The target is the probable D-xylose utilization operon transcriptional repressor (gntR) of Paenarthrobacter nicotinovorans.

Target sequence (residues unprefixed): MDATSKRLTRTTVASQVRDFIVMEIAQGRLPLGAPVREMEIAAQLGTSQTPVREAFRELAALGLLESRIHVGTRVRQLAEKDLVEAVPIRSALEGIAGRLAANNYHKHAEEVRGSFEAMKEVAEGGDRRVFAAASTTFHRSVVRAAENASLLRAWNALGIEVMTILAMASSDIPLDDAAESHRPIVDALEAGDPELAEHALTHHVAAYLPATAHSNGGVDAAVQAS

Starting antibody Fv (heavy chain H: and light chain L:, each numbered sequentially): VH: EVQLVESGGGLVQPGGSLKLSCAASGFTFSGYAMNWVRQAPGKGLEWVARIRSKANSYATYYADSVKDRFTISRDDSKNTAYLQMNNLKTEDTAVYYCARNPYKYLSHFDYWGQGTLVTVSS VL: QTVVTQEPSLTVSPGGTVTLTCGSSTGAVTEGYYPNWVQQKPGQAPRGLIGNTYNKHSGTPARFSGSLLGGKAALTLSGVQPEDEAEYYCLLYYGGAWVFGGGTKLTVL

Predicted starting complex, target first:
Amino acid sequence: MDATSKRLTRTTVASQVRDFIVMEIAQGRLPLGAPVREMEIAAQLGTSQTPVREAFRELAALGLLESRIHVGTRVRQLAEKDLVEAVPIRSALEGIAGRLAANNYHKHAEEVRGSFEAMKEVAEGGDRRVFAAASTTFHRSVVRAAENASLLRAWNALGIEVMTILAMASSDIPLDDAAESHRPIVDALEAGDPELAEHALTHHVAAYLPATAHSNGGVDAAVQAS
Amino acid sequence: EVQLVESGGGLVQPGGSLKLSCAASGFTFSGYAMNWVRQAPGKGLEWVARIRSKANSYATYYADSVKDRFTISRDDSKNTAYLQMNNLKTEDTAVYYCARNPYKYLSHFDYWGQGTLVTVSS
Amino acid sequence: QTVVTQEPSLTVSPGGTVTLTCGSSTGAVTEGYYPNWVQQKPGQAPRGLIGNTYNKHSGTPARFSGSLLGGKAALTLSGVQPEDEAEYYCLLYYGGAWVFGGGTKLTVL
């Protein structure tokens, strides 16, 4: 944890604007689909439009904002379809990660257990943006424990933190429950049981799907594939 | 059993104020978003306001028609949501329902109260 | 001015099939509008039937289904029963706000 190196401590105004907007989205004060205007953000933060425009471009590239010609910039509206498409892929990648990580856990136990405990601590504070980051860090620690660079690269490309922030902005999931739901993953890894770890991660990731359309068949097919 | 019971309705003059309550039981109230929805006599439903859980910083949302006049709030220790209505107008006359959203990001109104009537008339 | 549009009334025979639609003035309705369907019988409080386009409440009869159809949200009743005579409201999510449609009065003859 050398995140506070003095050689790397200056943040740009644009990065501060970005972090502010992410916090507003994560806390639901800036709702999904809501317009976001450069002049209004600049006025609110007491800055010029240049760093705000830079932050908007970065957030659009990350998938948190979207711009449309003649319509303007809005917070990206997360649809159930986006989750239905992404969750099976994430579930498959993290299932494989759990199976591989179970054999390597002793070398990664401090990182995995530490990130789980950090996530639980953050949940108590109630900050949903911080929780989304902590949850993503935990899942990444499991993927790292798989010791498969190609898997980690593929996993990193999914935009998990962005999806988690957007999902949290659309729901009222209690953070303590969300954090505790990760315990079966840690238990399976500590047991060194590859099959149990694969199942725990696959099941956990599938539970991110909305409690949806189980009688309709679409989302149910993805959830039931485990 | 999930129950939502609205109270505080009544007759009020234009420009007046009124505070509605929604008492909840049968579920862990603090984990759910709460909404107010109204229905003018002989008319359809109109969403009014939503308040999220403590885990979501009690974020609030309002219909444009009531923004700056109405304030939604909650007291989790009393399992109660509130709607403070100020500067009331005759077009605010309606039955006011409270309704619950599930705690996952299913955005639907699963349980509703029986409503409380607000009449704004001189 | 955002408007959610529903058929004002529809009629169906018992055992028949009917589809109610829900359109948006802002363009095609997608899952990102979180389409919801609510039933209200005369003199009663509303009750939720379907959320997030497809998702039935635990008490919603199997004959109800939600879908997207031709750029609109749709509620289909297959094998309509006399007790389905009610007013049906659609509501859509617009960046922090919910907007109800005007309601469809379903008559079962």

Every structure and effect described here is predicted, and none is measured.

Q: The starting design, the first reference, has no reliable pose to read contacts from. Does changing H:tyrosine 58 to tryptophan and L:asparagine 52 to aspartate enhance binding?

A: No, predicted binding stays equally poor. A larger ring and an added negative charge leave the pose uncertain, and neither edit is kept.

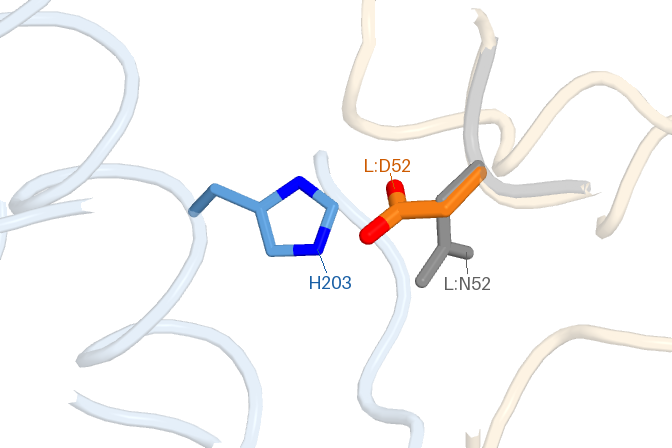
L:asparagine 52 to aspartate near target His203, with the old binder overlaid on the new pose, the old side chain gray, the new orange and the target blue. Only one of the repeated predictions is pictured each time, with dashes for its possible hydrogen bonds; the text goes by what most predictions agree on, which may be fewer bonds.

Q: Does changing H:lysine 104 to glycine and L:asparagine 52 to aspartate, both without defined contacts, help or hurt?

A: Neither, in the prediction. Stripping this CDR-H3 side chain still gives no dependable pose, and the reference stands.

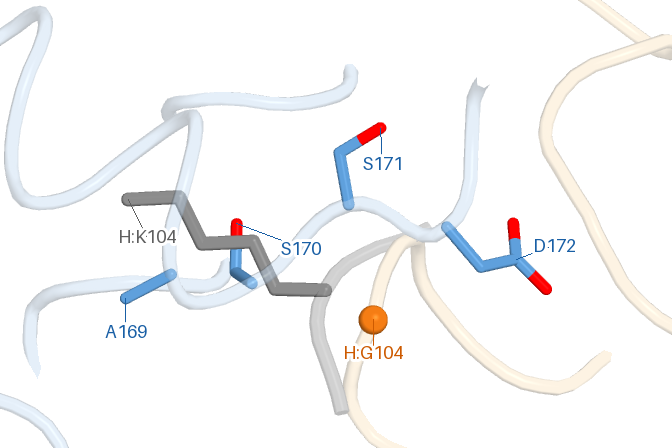
Overlay of H:lysine 104 to glycine beside target Ala169, Ser170, Ser171 and Asp172.

Q: I need a binder at least as good as the reference. Does changing the same unplaced residues, H:lysine 104 to phenylalanine and L:asparagine 52 to aspartate, clear that bar?

A: Yes, but only by matching a poor prediction. The aromatic mutant also finds no definite site and is set aside.

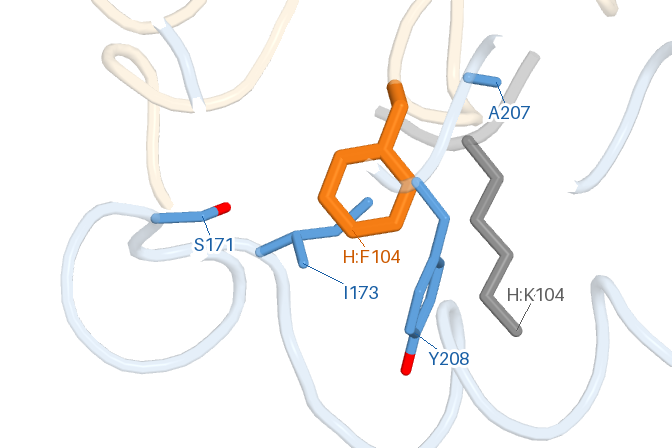
Overlay of H:lysine 104 to phenylalanine beside target Ser171, Ile173, Ala207 and Tyr208.

Q: Does changing L:tyrosine 33 to histidine and L:asparagine 52 to aspartate, neither with a known partner, enhance binding?

A: No, computed binding is as poor as before. The pose remains unresolved, and both edits are dropped.

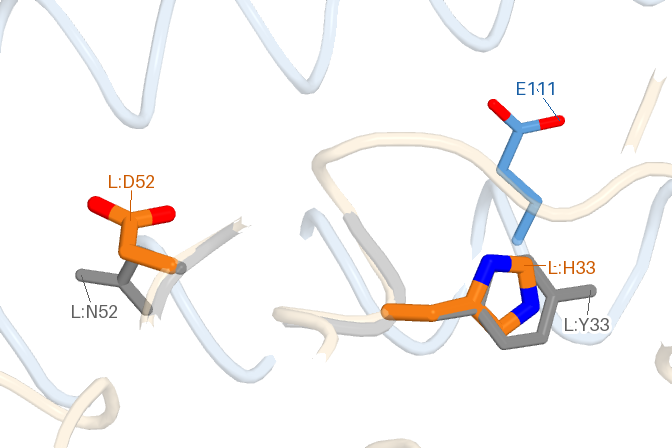
Overlay of L:tyrosine 33 to histidine and L:asparagine 52 to aspartate, with target Glu111.

Q: This mutant changes H:asparagine 101 to arginine, L:glutamate 31 to aspartate, L:glycine 32 to serine, L:asparagine 52 to serine and L:asparagine 55 to aspartate. None of the old residues has established contacts. Does it help or hurt?

A: It helps, by a large predicted margin, and becomes the reference. L:Asp31 forms salt bridges with Arg140 and Arg144 and a hydrogen bond with Thr137, while L:Ser32 hydrogen-bonds to Glu111 and Arg144. H:Arg101 rests against Glu121, L:Asp55 grazes Met23, and L:Ser52 has no stable partner. CDR-L1 plausibly anchors the binder by complementing these charged helices, though no single edit can be credited.

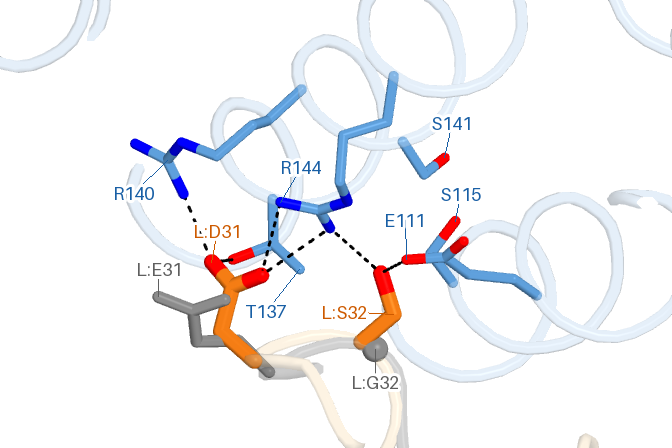
Overlay of L:glycine 32 to serine and L:glutamate 31 to aspartate among target Glu111, Thr137, Arg140 and Arg144.

Q: H:Ala55 brushes Asp176, while H:Tyr105 and H:Ser107 make no lasting contact. Does changing H:alanine 55 to lysine, H:tyrosine 105 to aspartate and H:serine 107 to leucine at least equal the reference?

A: Yes, it is predicted to roughly match it, and the reference stays. The pose shifts, H:Lys55 hydrogen-bonds to the Glu124 backbone, and H:Asp105 lies against Val130, while H:Leu107 remains free. The cost of setting a charge against valine may offset the added contacts.

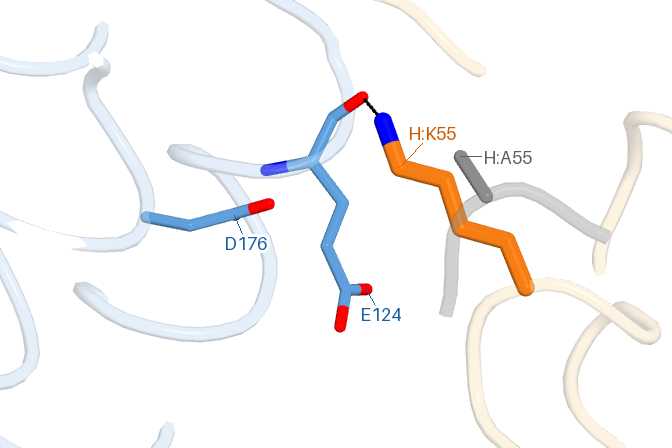
H:alanine 55 to lysine, with target Glu124 and Asp176.

Q: H:Leu106 sits on Ala118, Glu121 and Val122, beside the unengaged H:Ser107. Does changing H:leucine 106 to phenylalanine and H:serine 107 to leucine enhance binding?

A: No, modelled binding is essentially unaltered, and the mutant is not kept. H:Leu107 takes over that patch, while H:Phe106 moves to Met23, Gln27, Val130 and Ala133. One leucine standing in for another may explain why so little changes.

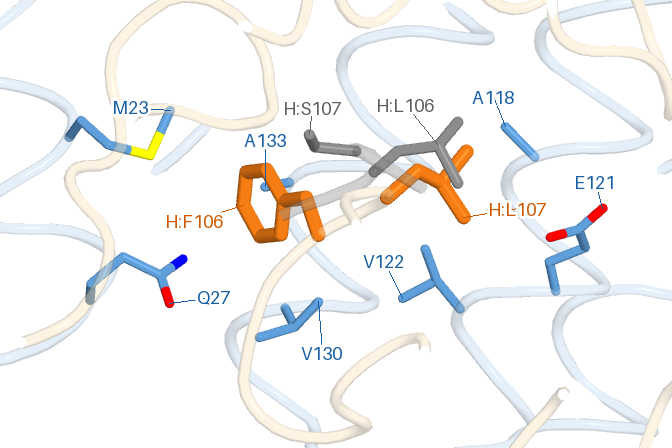
H:leucine 106 to phenylalanine and H:serine 107 to leucine, with target Met23, Ala118, Val122 and Val130.

Q: H:His108 leans on Glu121 and hydrogen-bonds to it. Does changing H:histidine 108 to asparagine help or hurt?

A: It probably hurts predicted binding, so histidine stays. H:Asn108 holds no steady contact, and H:Leu106 also loses Glu121. Asparagine may be too short to reach, and gains elsewhere, including a salt bridge from H:Arg101 to Glu124, seem not to compensate.

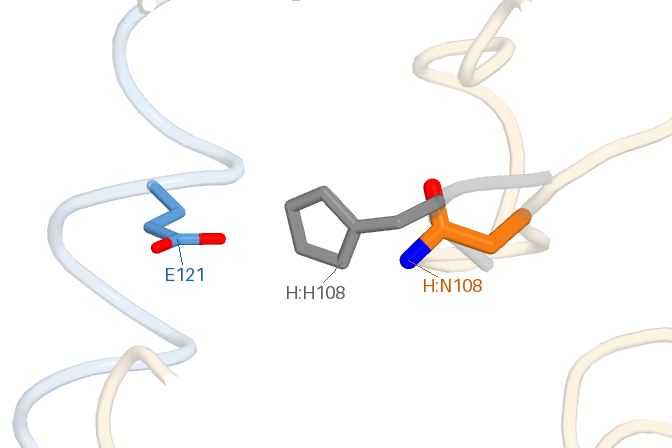
H:histidine 108 to asparagine, with target Glu121.

Q: Consider H:alanine 55 to lysine, H:leucine 106 to phenylalanine, L:aspartate 31 to glutamate and L:lysine 56 to arginine. H:Ala55 skims Asp176, H:Leu106 covers Ala118, Glu121 and Val122, L:Asp31 holds Thr137, Arg140 and Arg144, and L:Lys56 is unengaged. Does this mutant clear the reference's bar?

A: Yes, it is predicted to surpass the reference, and replaces it. H:Phe106 covers the same patch, H:Lys55 still only skims Asp176, and L:Arg56 stays free, while H:Tyr103 gains Gly125. L:Glu31 retains only the Arg144 salt bridge, and L:Thr30 and L:Ser32 lose their hydrogen bonds to that arginine. Better packing by the ring may outweigh these losses, but the edits are not separated.

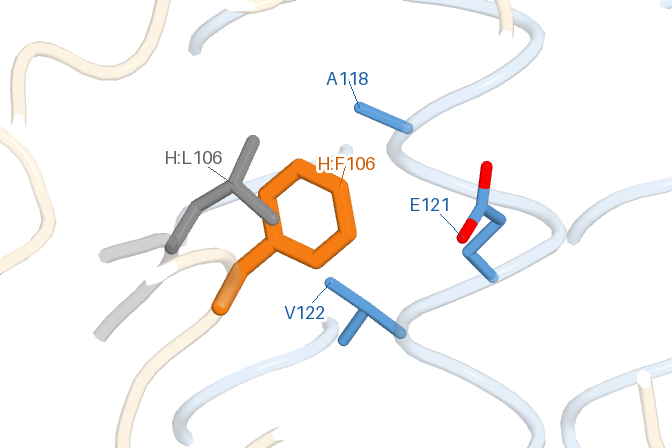
H:leucine 106 to phenylalanine, with target Ala118, Glu121 and Val122.

Q: L:Glu31 pairs with Arg144, and L:Asp55 just reaches Arg29. Does changing L:glutamate 31 to aspartate and L:aspartate 55 to asparagine enhance binding?

A: No, expected binding is about the same, and the reference holds. L:Asp31 recovers Thr137 and Arg140, and L:Asn55 hydrogen-bonds to Arg29. Meanwhile H:Arg52 trades the Lys120 backbone and Glu121 for a salt bridge with Glu117, so gains and losses may cancel.

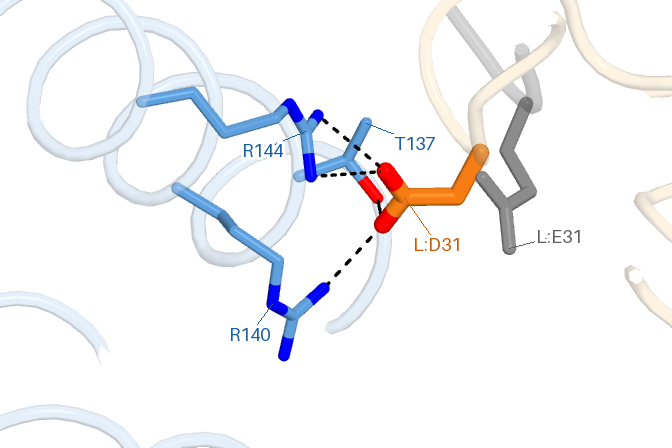
L:glutamate 31 to aspartate, with target Thr137, Arg140 and Arg144.

Q: H:Ser107 and L:Ser52 lack steady partners, and L:Asp55 grazes Arg29. Does changing H:serine 107 to leucine, L:serine 52 to asparagine and L:aspartate 55 to asparagine help or hurt?

A: It hurts computed binding and is discarded. H:Leu107 meets Glu121, L:Asn55 hydrogen-bonds to Arg29, and L:Asn52 stays unengaged. L:Thr30 and L:Ser32 regain Arg144, but L:Thr26 loses Glu110 and L:Tyr93 no longer rests on Glu121. The light-chain loops may sit less well, though the responsible edit is unclear.

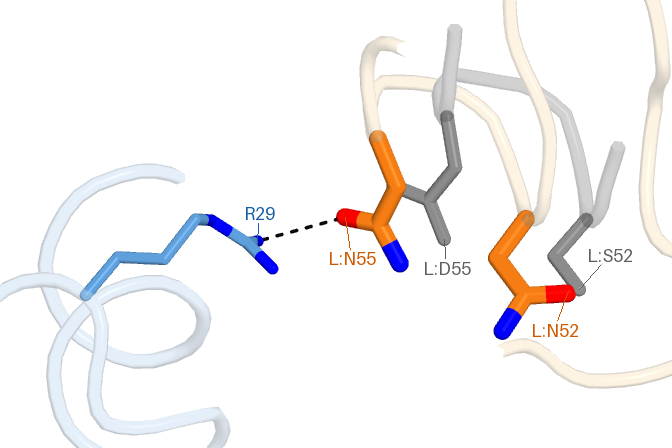
L:aspartate 55 to asparagine and L:serine 52 to asparagine, with target Arg29.

Q: Take H:glycine 31 to asparagine, H:lysine 54 to threonine, L:glutamate 31 to aspartate and L:aspartate 55 to asparagine. H:Gly31 brushes Glu124, H:Lys54 is free, L:Glu31 pairs with Arg144, and L:Asp55 skims Arg29. Is this mutant at least as good as the reference?

A: Yes, it slightly surpasses it in the prediction and becomes the reference. In a shifted pose, L:Asp31 engages Thr137, Arg140 and Arg144, and L:Thr30 hydrogen-bonds to Arg144. L:Asn55 only skims Arg29, and neither new heavy-chain residue holds a contact. The shorter acid seems to fit neatly, yet the same light-chain edits alone bring no gain, so the heavy-chain edits may contribute indirectly.

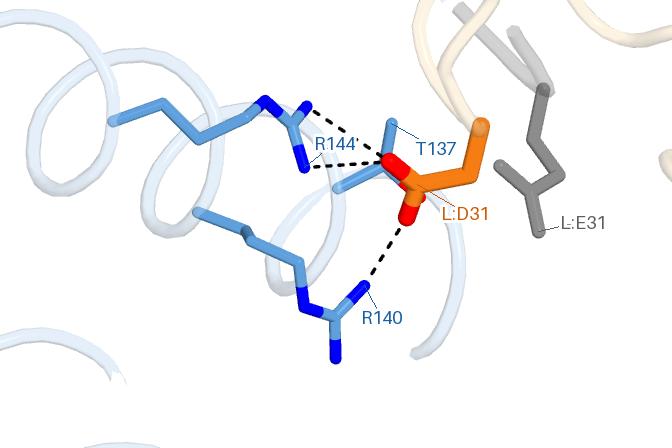
L:glutamate 31 to aspartate beside target Thr137, Arg140 and Arg144.

Q: L:Asn55 makes only glancing contact with Arg29. Does changing L:asparagine 55 to phenylalanine enhance binding?

A: No, it reduces predicted binding, and asparagine stays. The ring lies on Met23 and H:Tyr105 engages Arg29, but H:Tyr103 leaves Gly125. Bulk at this edge may disturb how CDR-H3 sits.

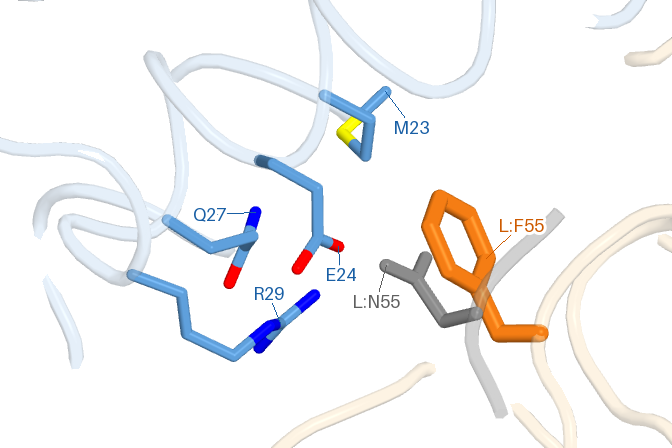
L:asparagine 55 to phenylalanine, with target Met23, Glu24, Gln27 and Arg29.

Q: H:Phe106 now rests on Val122. Does changing H:phenylalanine 106 to isoleucine help or hurt?

A: It hurts modelled binding, so phenylalanine stays. H:Ile106 touches Ala118, Glu121 and Val122, but the pose shifts, H:Arg52 loses its packing against Glu124, and H:Lys104 approaches the similarly positive Arg29. Since leucine and phenylalanine both serve here, isoleucine's branching next to the backbone may be what unsettles the loop.

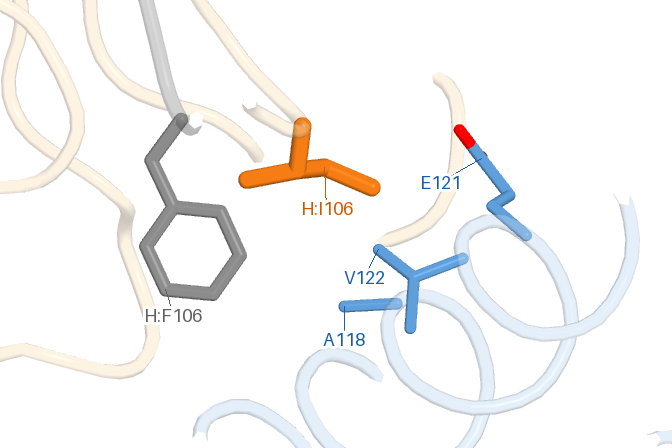
Overlay of H:phenylalanine 106 to isoleucine, with target Ala118, Glu121 and Val122.

The best design overall, predicted to bind far better than the start, is: VH: EVQLVESGGGLVQPGGSLKLSCAASGFTFSNYAMNWVRQAPGKGLEWVARIRSTKNSYATYYADSVKDRFTISRDDSKNTAYLQMNNLKTEDTAVYYCARRPYKYFSHFDYWGQGTLVTVSS VL: QTVVTQEPSLTVSPGGTVTLTCGSSTGAVTDSYYPNWVQQKPGQAPRGLIGSTYNRHSGTPARFSGSLLGGKAALTLSGVQPEDEAEYYCLLYYGGAWVFGGGTKLTVL

It carries forward H:Asn31, H:Thr54, H:Lys55, H:Arg101, H:Phe106, L:Asp31, L:Ser32, L:Ser52 and L:Arg56, and its interface is modelled with confidence.

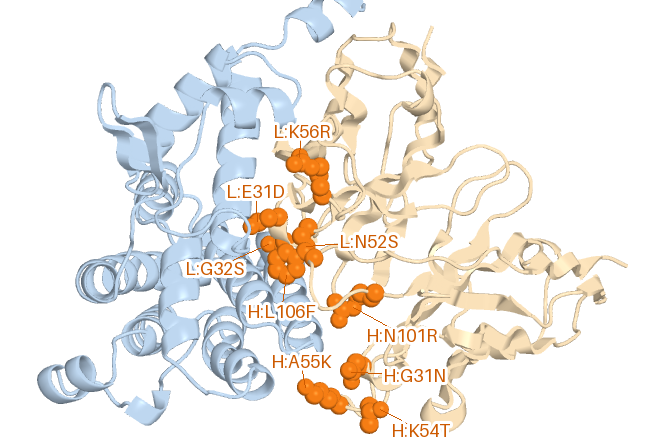
The final complex, with the target pale blue, the binder pale orange and side chains that differ from the start as orange spheres.

Q: What does this target want from a binder?

A: The predictions favor matching two charged patches on its helices. Arg140 and Arg144 call for an acid at L:31, where aspartate makes the fuller network but glutamate also serves. Around it, the hydroxyl-bearing L:Thr26, L:Thr30, L:Ser32 and L:Tyr33 supply hydrogen bonds across Glu110, Glu111 and Arg144. The acidic Glu121 and Glu124 call for positive charge from H:Arg50, H:Arg52 and H:Arg101, supported by hydrogen bonds from H:Asn56, H:Tyr103 and L:Tyr93. Nearby, Ala118 and Val122 suit the rings of L:Tyr34, L:Tyr93 and H:Phe106.

The predictions disfavor isoleucine at H:106, phenylalanine at L:55 and probably asparagine in place of H:His108. No mutant with leucine at H:107 improves on its reference. Extra contacts at the rim appear to matter less than keeping both charged patches engaged.